Mutations in a minibinder against an ArsR-type helix-turn-helix protein

A tyrosine, offering both an aromatic face and a hydrogen-bonding hydroxyl, marks one end of the binding site on the HTH arsR-type domain-containing protein of Luteipulveratus mongoliensis. The binder is a helical design of 77 residues. All structures and binding effects described here are computed rather than measured, and may be mistaken.

Target sequence: MHAASDLARIRLLHALILHGPQTGTDLGRRVVEARASIGYHLGMLHAVGHVAIEDGDGKSRNTVWRADMQDMTIPEDLGQDDDLVEAALRMERAFLRCRSEAQLDFAHERRSDPAWKNAASRDSLLWLTPEQADDIEQGYADMISEIRDTPRKPGAVPALVTFAITPYQRT

Starting binder sequence: MEKVDIEELLELAKELKKKIKEAKDDPEKMKEIAELLKEVSKAVNELWKKHNSKKLISLKYFIIYLQDIIYEYYGID

This is the structural model for those sequences.
């Protein structure tokens, strides 16, 4: 299904962002659901500029790929065209599914992880102006940027850090 | 001009979407459509490098969706 292909490509991008340049063979070992179609998925990501060739010709499984982005971006300027809106929403659903699956997987394993069993998982309900929301977002972005500029410390593990502020009218 | 170029590429992608439906059960026509989608994708990426428009990101995902249909259902990449 198309949702499965979007998820597989997101996970390939995650692997490249976290572990740096690597071959299609290396990626297929990390992202098993993409293995059978690894060349297709990487070709698609390359055509749209999300990955680049670090070494090789782009055709062999020994081509070394790198991420050409650091953070996953959900499209925000959708225009008014129905096909573009649906494409953006389909991709947004894929990002949200990837995020929720990671969170649910960890919820299952949390109590058996002595270092991370108390990791925060929290929602806050606030009354915000758009300016206050922008201030919070900027603070988040600054902290992520500072960590990214700091050499990796011993004992660091991969972590998916998510952030969203969503107007909420369900009550 | 940027707006015209984006609209022309979008209209080409929509035309190819229509052709995919019309070419059901025609592998040679699907192969032609897949090649045209690759060319449209390259053009969108080149325009995106110049302007970095978020509307172009949505167009990239629309084109990927069409390519996925052909690849997943007809085995053509």
């Amino acid at each position: 299904m198309h949702a499965a292909s979007d998820l597989a490509r997101i996970r390939l991008l995650h692997a490249l962002i976290l572990h740096g340049p690597q071959t299609g063979t290396d990626l297929g070992r990390r992202v098993v659901e993409a293995r059978a179609s690894i060349g297709y998925h990487l070709g698609m990501l390359h055509a749209v500029g999300h990955v680049a060739i670090e070494d090789g010709d782009g055709k062999s499984r020994n081509t070394v790929w790198r991420a050409d982005m650091q953070d996953m971006t959900i499209p925000e300027d959708l225009g008014q065209d129905d096909d573009l809106v649906e494409a953006a929403l389909r991709m947004e659903r894929a990002f949200l599914r990837c995020r929720s699956e990671a969170q649910l997987d960890f919820a299952h394993e949390r109590r058996s992880d002595p270092a991370w069993k108390n990791a925060a998982s929290r929602d806050s309900l606030l009354w915000l102006t758009p300016e206050q929301a922008d201030d919070i977002e900027q603070g988040y972005a600054d902290m992520i940027s500072e960590i990214r500029d700091t050499p990796r410390k011993p004992g660091a593990v991969p972590a998916l850090v998510t952030f969203a502020i969503t107007p909420y009218q369900r009550t | 001009m940027e707006k015209v170029d984006i609209e022309e590429l979008l209209e080409l992608a929509k035309e190819l979407k229509k052709k995919i439906k019309e070419a059901k059960d025609d592998p040679e026509k699907m192969k032609e459509i897949a090649e045209l989608l690759k060319e449209v994708s390259k053009a969108v990426n080149e325009l995106w490098k110049k302007h970095n428009s978020k509307k172009l990101i949505s167009l990239k995902y629309f084109i990927i969706y069409l390519q996925d249909i052909i690849y997943e259902y007809y085995g053509i990449d």

The binder lays its third helix across the site. Binder Gln67, Asp68 and Tyr71 gather around that tyrosine, target Tyr40, while the start of the helix meets target Pro75 and Leu84. Lys14 and Lys17 on the binder's first helix both pair with target Asp83. Mutations always refer to the binder, and each variant is made from and compared with the running best, initially the starting design.

L59A/D68S ranks far worse. Binder Leu59 originally rests on target Leu84, and Asp68 forms a salt bridge with target Arg9 and hydrogen bonds with Tyr40, despite lying near the like-charged Asp6. The variant cannot be placed reliably on the target. Either the smaller hydrophobic side chain or the lost charge could be responsible.

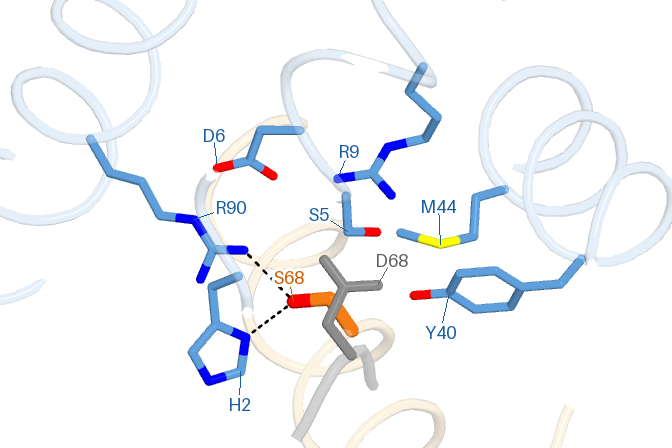
D68S near target Arg9 and Tyr40, with the old side chain in gray, the new one in orange and target residues in blue. Throughout, dashed lines are the polar contacts of just the one model drawn; a bond that most other predictions lack is treated as absent in the text.

I69Y/E72K leaves predicted affinity about unchanged. Binder Ile69 touches target His2, whereas Tyr69 finds no lasting partner. Lys72 gives up the glutamate's hydrogen bonds to target His2 and Ser5 and only grazes Met1 and His2. These contacts may matter little, or may be offset by new hydrogen bonds from binder Tyr65 to target Asp6 and the Met91 backbone.

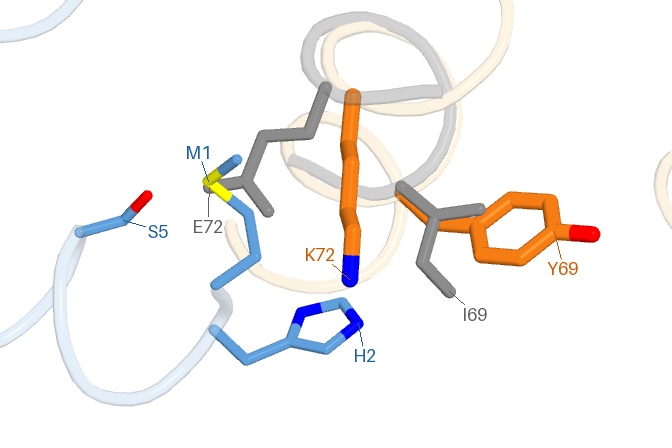
I69Y and E72K beside target Met1, His2 and Ser5.

W48M/D68F is predicted to impair binding severely, and no dependable arrangement of the complex emerges. Binder Trp48 has no persistent target contact to lose, although it may support the fold. Phenylalanine at 68 can neither pair with target Arg9 nor hydrogen-bond through its side chain to Tyr40, making it the likelier cause.

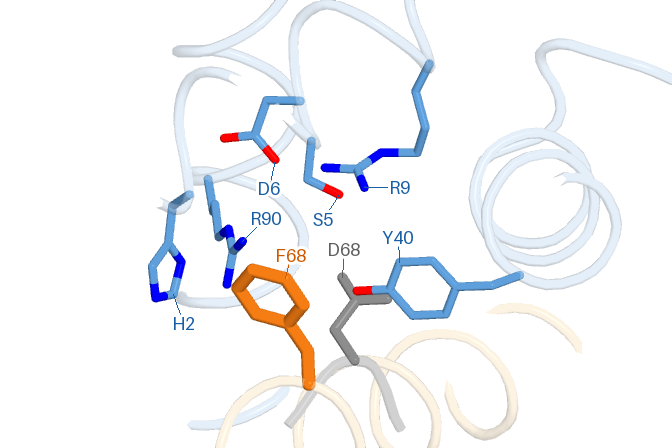
D68F among target Asp6, Arg9, Tyr40 and Arg90.

With Y65W/D68H, predicted affinity falls sharply. Binder Tyr65 lies against target His2 and Arg90 beforehand, but the new contacts cannot be read because the binding position is uncertain. Histidine is polar yet lacks the negative charge that suits target Arg9, and the bulkier tryptophan may add a penalty of its own.

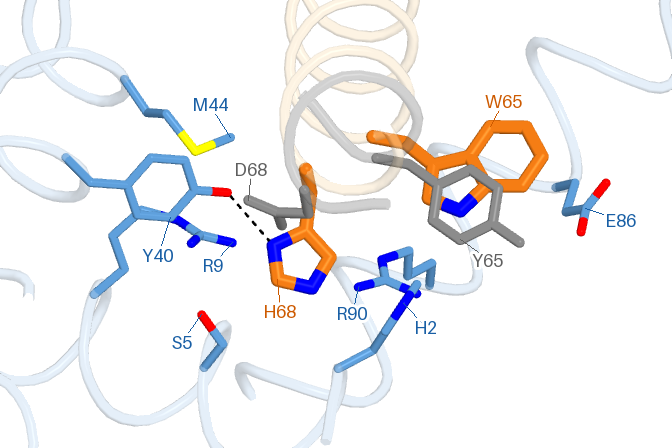
Y65W and D68H with target His2, Arg9, Tyr40 and Arg90.

K54D/S58A ranks better and becomes the running best. Binder Lys54 forms a salt bridge with target Glu76; Asp54 instead sits against Pro75 and hydrogen-bonds to the backbone of target Glu76 and Asp77. Ala58 keeps the serine's contact with target Leu84 and adds Pro75 and Leu78. A short carboxylate can accept hydrogen bonds from loop amides, and a methyl group suits nonpolar neighbors, so either mutation may contribute. Both are carried forward.

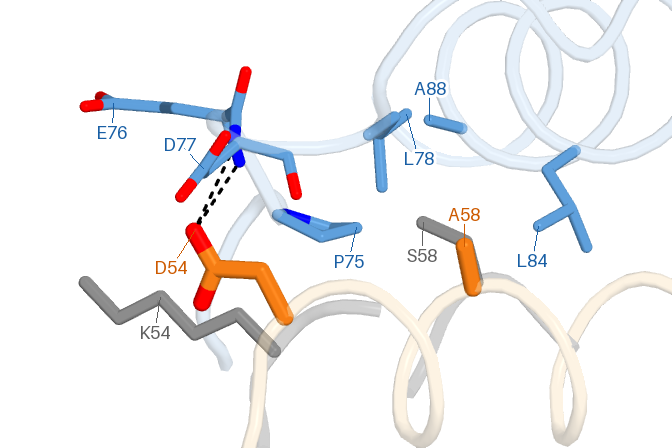
K54D and S58A along target Pro75, Glu76, Asp77, Leu78 and Leu84.

A58F/I69L is computed to be strongly unfavorable. Binder Phe58 retains the alanine's partners and also reaches target Asp77 and Ala88, while Leu69 only brushes His2. However, binder Asp54 loses its hydrogen bond to the target Glu76 backbone, and binder Lys14 its salt bridge to Asp83. The large ring probably forces apart surfaces that fit closely around alanine.

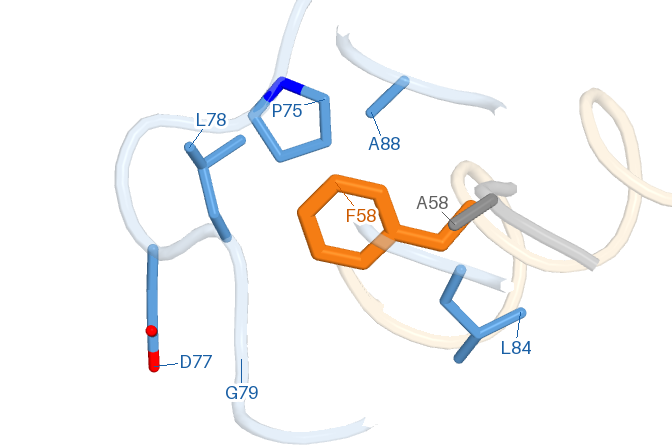
A58F among target Pro75, Asp77, Leu78, Leu84 and Ala88.

Predicted affinity decreases with I64Y/I69S. In the running best, binder Ile64 contacts target Met44 and Val48; tyrosine keeps only Met44. Ser69 loses the contact with target His2. Because the earlier loss of that contact is tolerated, suspicion falls on a rigid ring fitting poorly at 64.

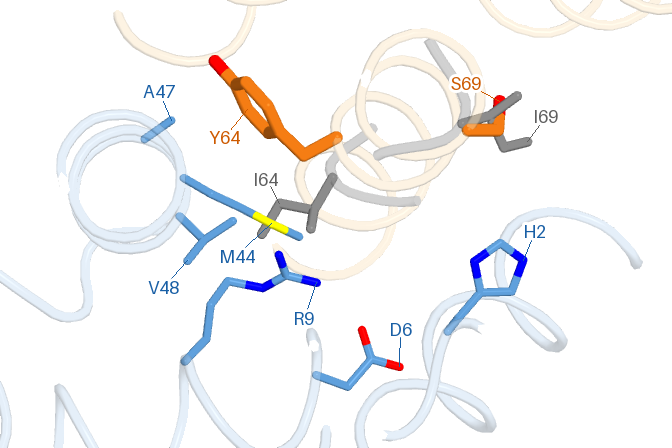
I64Y and I69S with target His2, Met44 and Val48.

F62Y/Y65V ranks much worse. Binder Tyr62 stays against target Asp83, as phenylalanine does, and adds Ala87. Val65 keeps target Arg90 but no longer reaches His2. These modest changes do not explain so large a drop, although the added hydroxyl may be poorly accommodated and valine is a weak helix former.

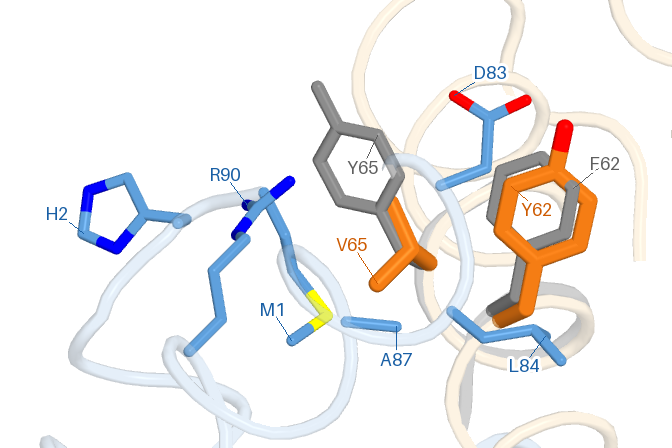
F62Y and Y65V near target His2, Asp83, Ala87 and Arg90.

I69V/E72D ranks about the same as the running best. Binder Val69 retains only a glancing contact with target His2, and Asp72 trades the glutamate's hydrogen bonds to His2 and Ser5 for contact with Met1. This again suggests that the target's N-terminal edge contributes little.

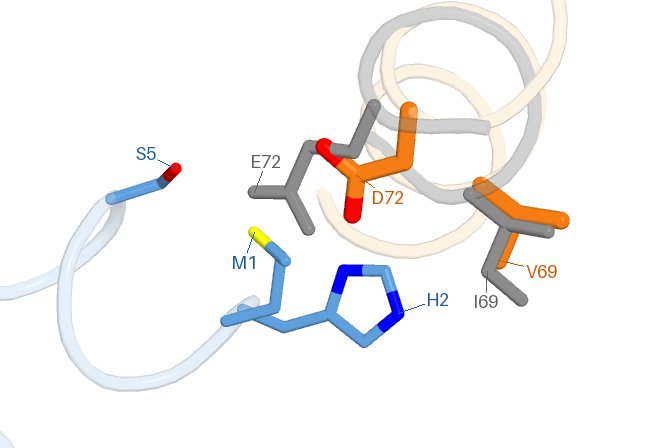
I69V and E72D next to target Met1, His2 and Ser5.

Y61L/F62W is predicted to impair binding. In the running best, binder Tyr61 hydrogen-bonds to the target Thr73 backbone and lies against Pro75, Ala87 and Met91. Leucine retains only Pro75 and Met91, while Trp62 adds target Ala87 to the existing Asp83 contact. Reduced coverage at 61 or crowding at 62 could account for the result; both larger rings at 62 accompany a decline.

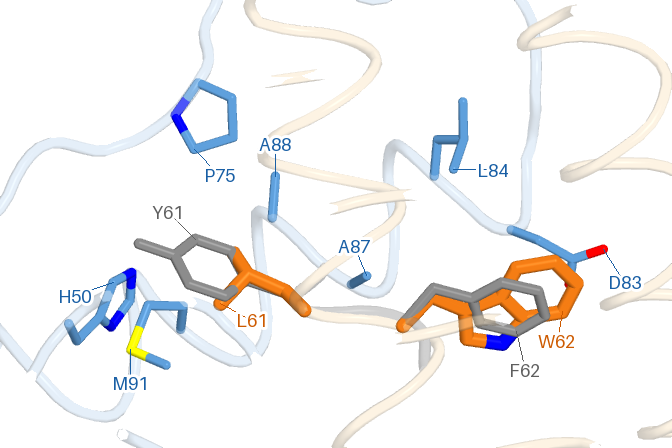
Y61L and F62W with target Pro75, Asp83, Ala87 and Met91.

For K55Q/Y65G, predicted affinity holds roughly steady. Binder residue 55 shifts from target Leu84 to Leu78, and Gly65 is left with only faint contact to His2 and Arg90. The ring at 65 thus appears dispensable in this setting. Lost side-chain contact there is therefore an unlikely explanation for F62Y/Y65V, which points toward position 62 or a problem specific to valine.

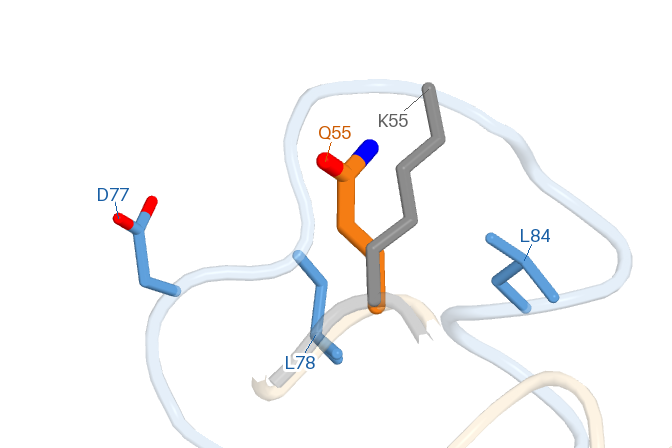
K55Q beside target Asp77, Leu78 and Leu84.

K14M/Y71F ranks worse. Binder Met14 cannot form the lysine's salt bridges with target Asp81 and Asp83 and scarcely reaches either. Phe71 still rests on target Ser37 and Tyr40 but lacks the hydroxyl that bonds to Ser37. Polar interactions disappear at opposite ends of the interface, and their shares of the loss cannot be separated.

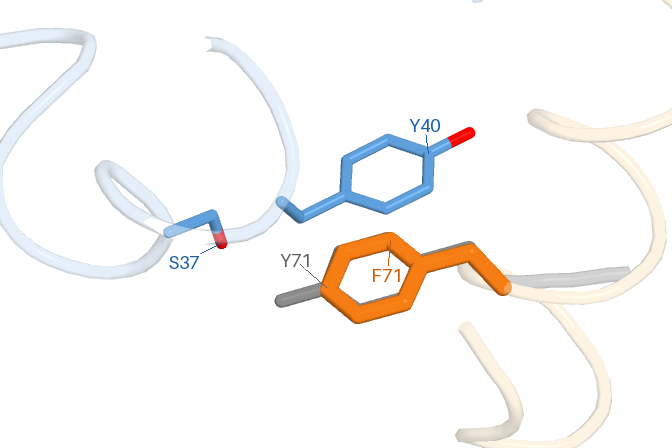
Y71F against target Ser37 and Tyr40.

Y61W/I64V is computed to be roughly neutral. Of the tyrosine's partners, binder Trp61 keeps only target Met91, and Val64 keeps Met44 while losing Val48. The contacts do not explain this tolerance. It does suggest that neither the hydrogen bond at 61 nor the Val48 contact at 64 is essential, so their loss alone is unlikely to explain the earlier declines.

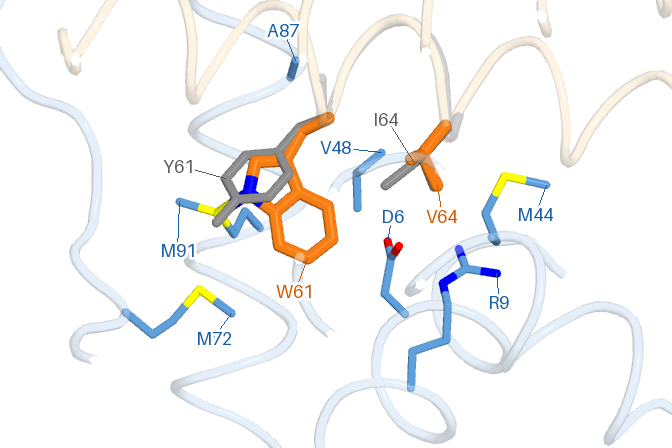
Y61W and I64V near target Met44, Val48 and Met91.

Y65W/D68L causes a large decrease in predicted affinity. Binder Trp65 keeps target Arg90 and loses His2. Leu68 touches target His2, Ser5, Tyr40 and Met44, but the salt bridge to Arg9 and the hydrogen bonds to Tyr40 are gone, as is the salt bridge between binder Lys14 and target Asp83. Nonpolar contact seems a poor substitute for the aspartate's interactions, though Trp65 may share the blame.

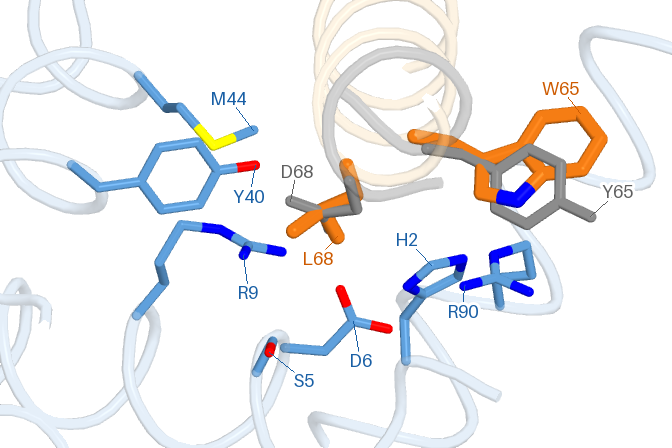
Y65W and D68L among target His2, Arg9, Tyr40, Met44 and Arg90.

With K60L/D68E, the design ranks worse. Binder Leu60 stays against target Val48 but loses the lysine's hydrogen bond to its backbone. Glu68 preserves the salt bridge to target Arg9 and bonds to Ser5 in place of Tyr40, and the backbone of binder Gln67 also loses its bond to Tyr40. The decline is milder than with uncharged residues at 68, suggesting that charge helps but side-chain length also matters.

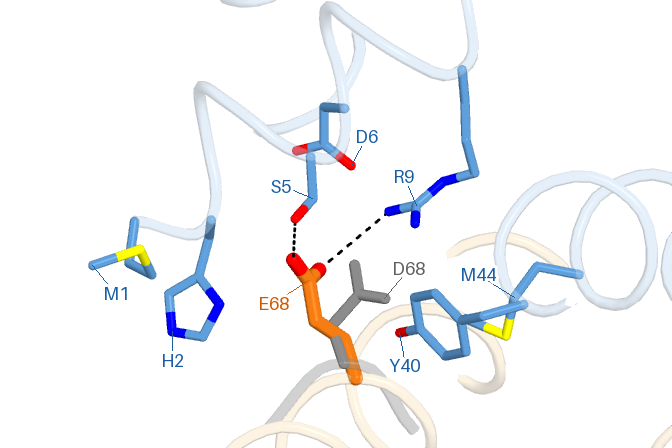
D68E with target Ser5, Asp6, Arg9 and Tyr40.

Predicted affinity rises with K60L/I64M, which becomes the running best. Binder Leu60 again keeps the contact with target Val48 without the hydrogen bond. Met64 retains the isoleucine's partners, target Met44 and Val48, and extends to Arg9. Elsewhere, binder Asn45 bonds to the target Ala47 backbone, Trp48 meets Gly49, and Tyr61 meets Val48. Flexible methionine plausibly fits this largely nonpolar patch better than a branched or aromatic residue, though neither mutation is tested alone. The shared K60L also makes D68E the likelier liability in the preceding variant.

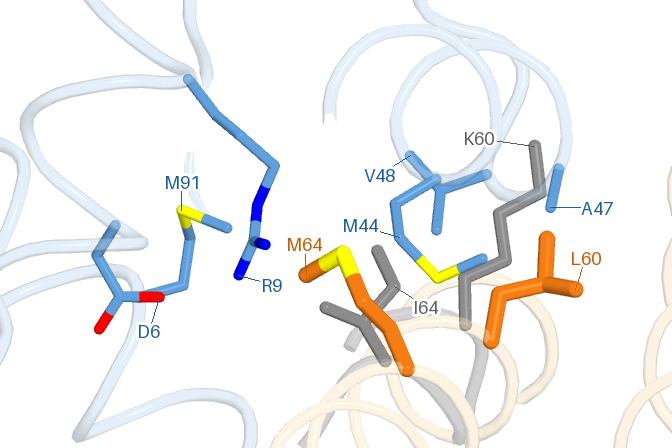
K60L and I64M near target Arg9, Met44, Ala47 and Val48.

The best design overall carries K54D/S58A/K60L/I64M. It ranks better than the starting design, and its interface is predicted with confidence.

Final binder sequence: MEKVDIEELLELAKELKKKIKEAKDDPEKMKEIAELLKEVSKAVNELWKKHNSDKLIALLYFIMYLQDIIYEYYGID

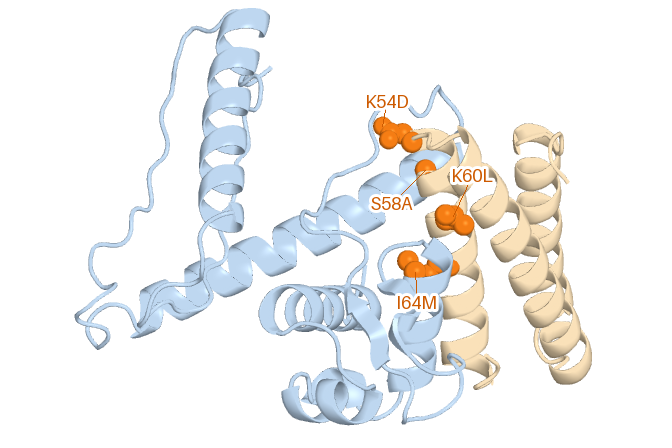
The whole final complex, with the target in pale blue, the binder in pale orange and side chains that differ from the start as orange spheres.

The predictions most consistently favor aspartate at binder position 68, where it bonds to target Tyr40 and, in the final design, pairs with both Arg9 and Arg90. Every variant replacing it ranks worse, including the one with glutamate, although each carries a second mutation. Around target Met44 and Val48, the favored combination is leucine at binder position 60 and methionine at 64. Along the target loop from Pro75 to Leu78, it is a short hydrogen-bond acceptor at 54 with a small nonpolar residue at 58.

The predictions also support retaining binder Lys14 opposite target Asp81 and Asp83, Tyr71 beside target Ser37, an aromatic residue at 61 against target Met91, and phenylalanine at 62, though paired mutations make these assignments tentative. Binder positions 55, 69 and 72 appear more permissive, and 65 tolerates glycine, although variants with valine or tryptophan there fare poorly. The changes to avoid, on these predictions, are removing the charge at 68, placing rings at 58 or 64, and enlarging the ring at 62.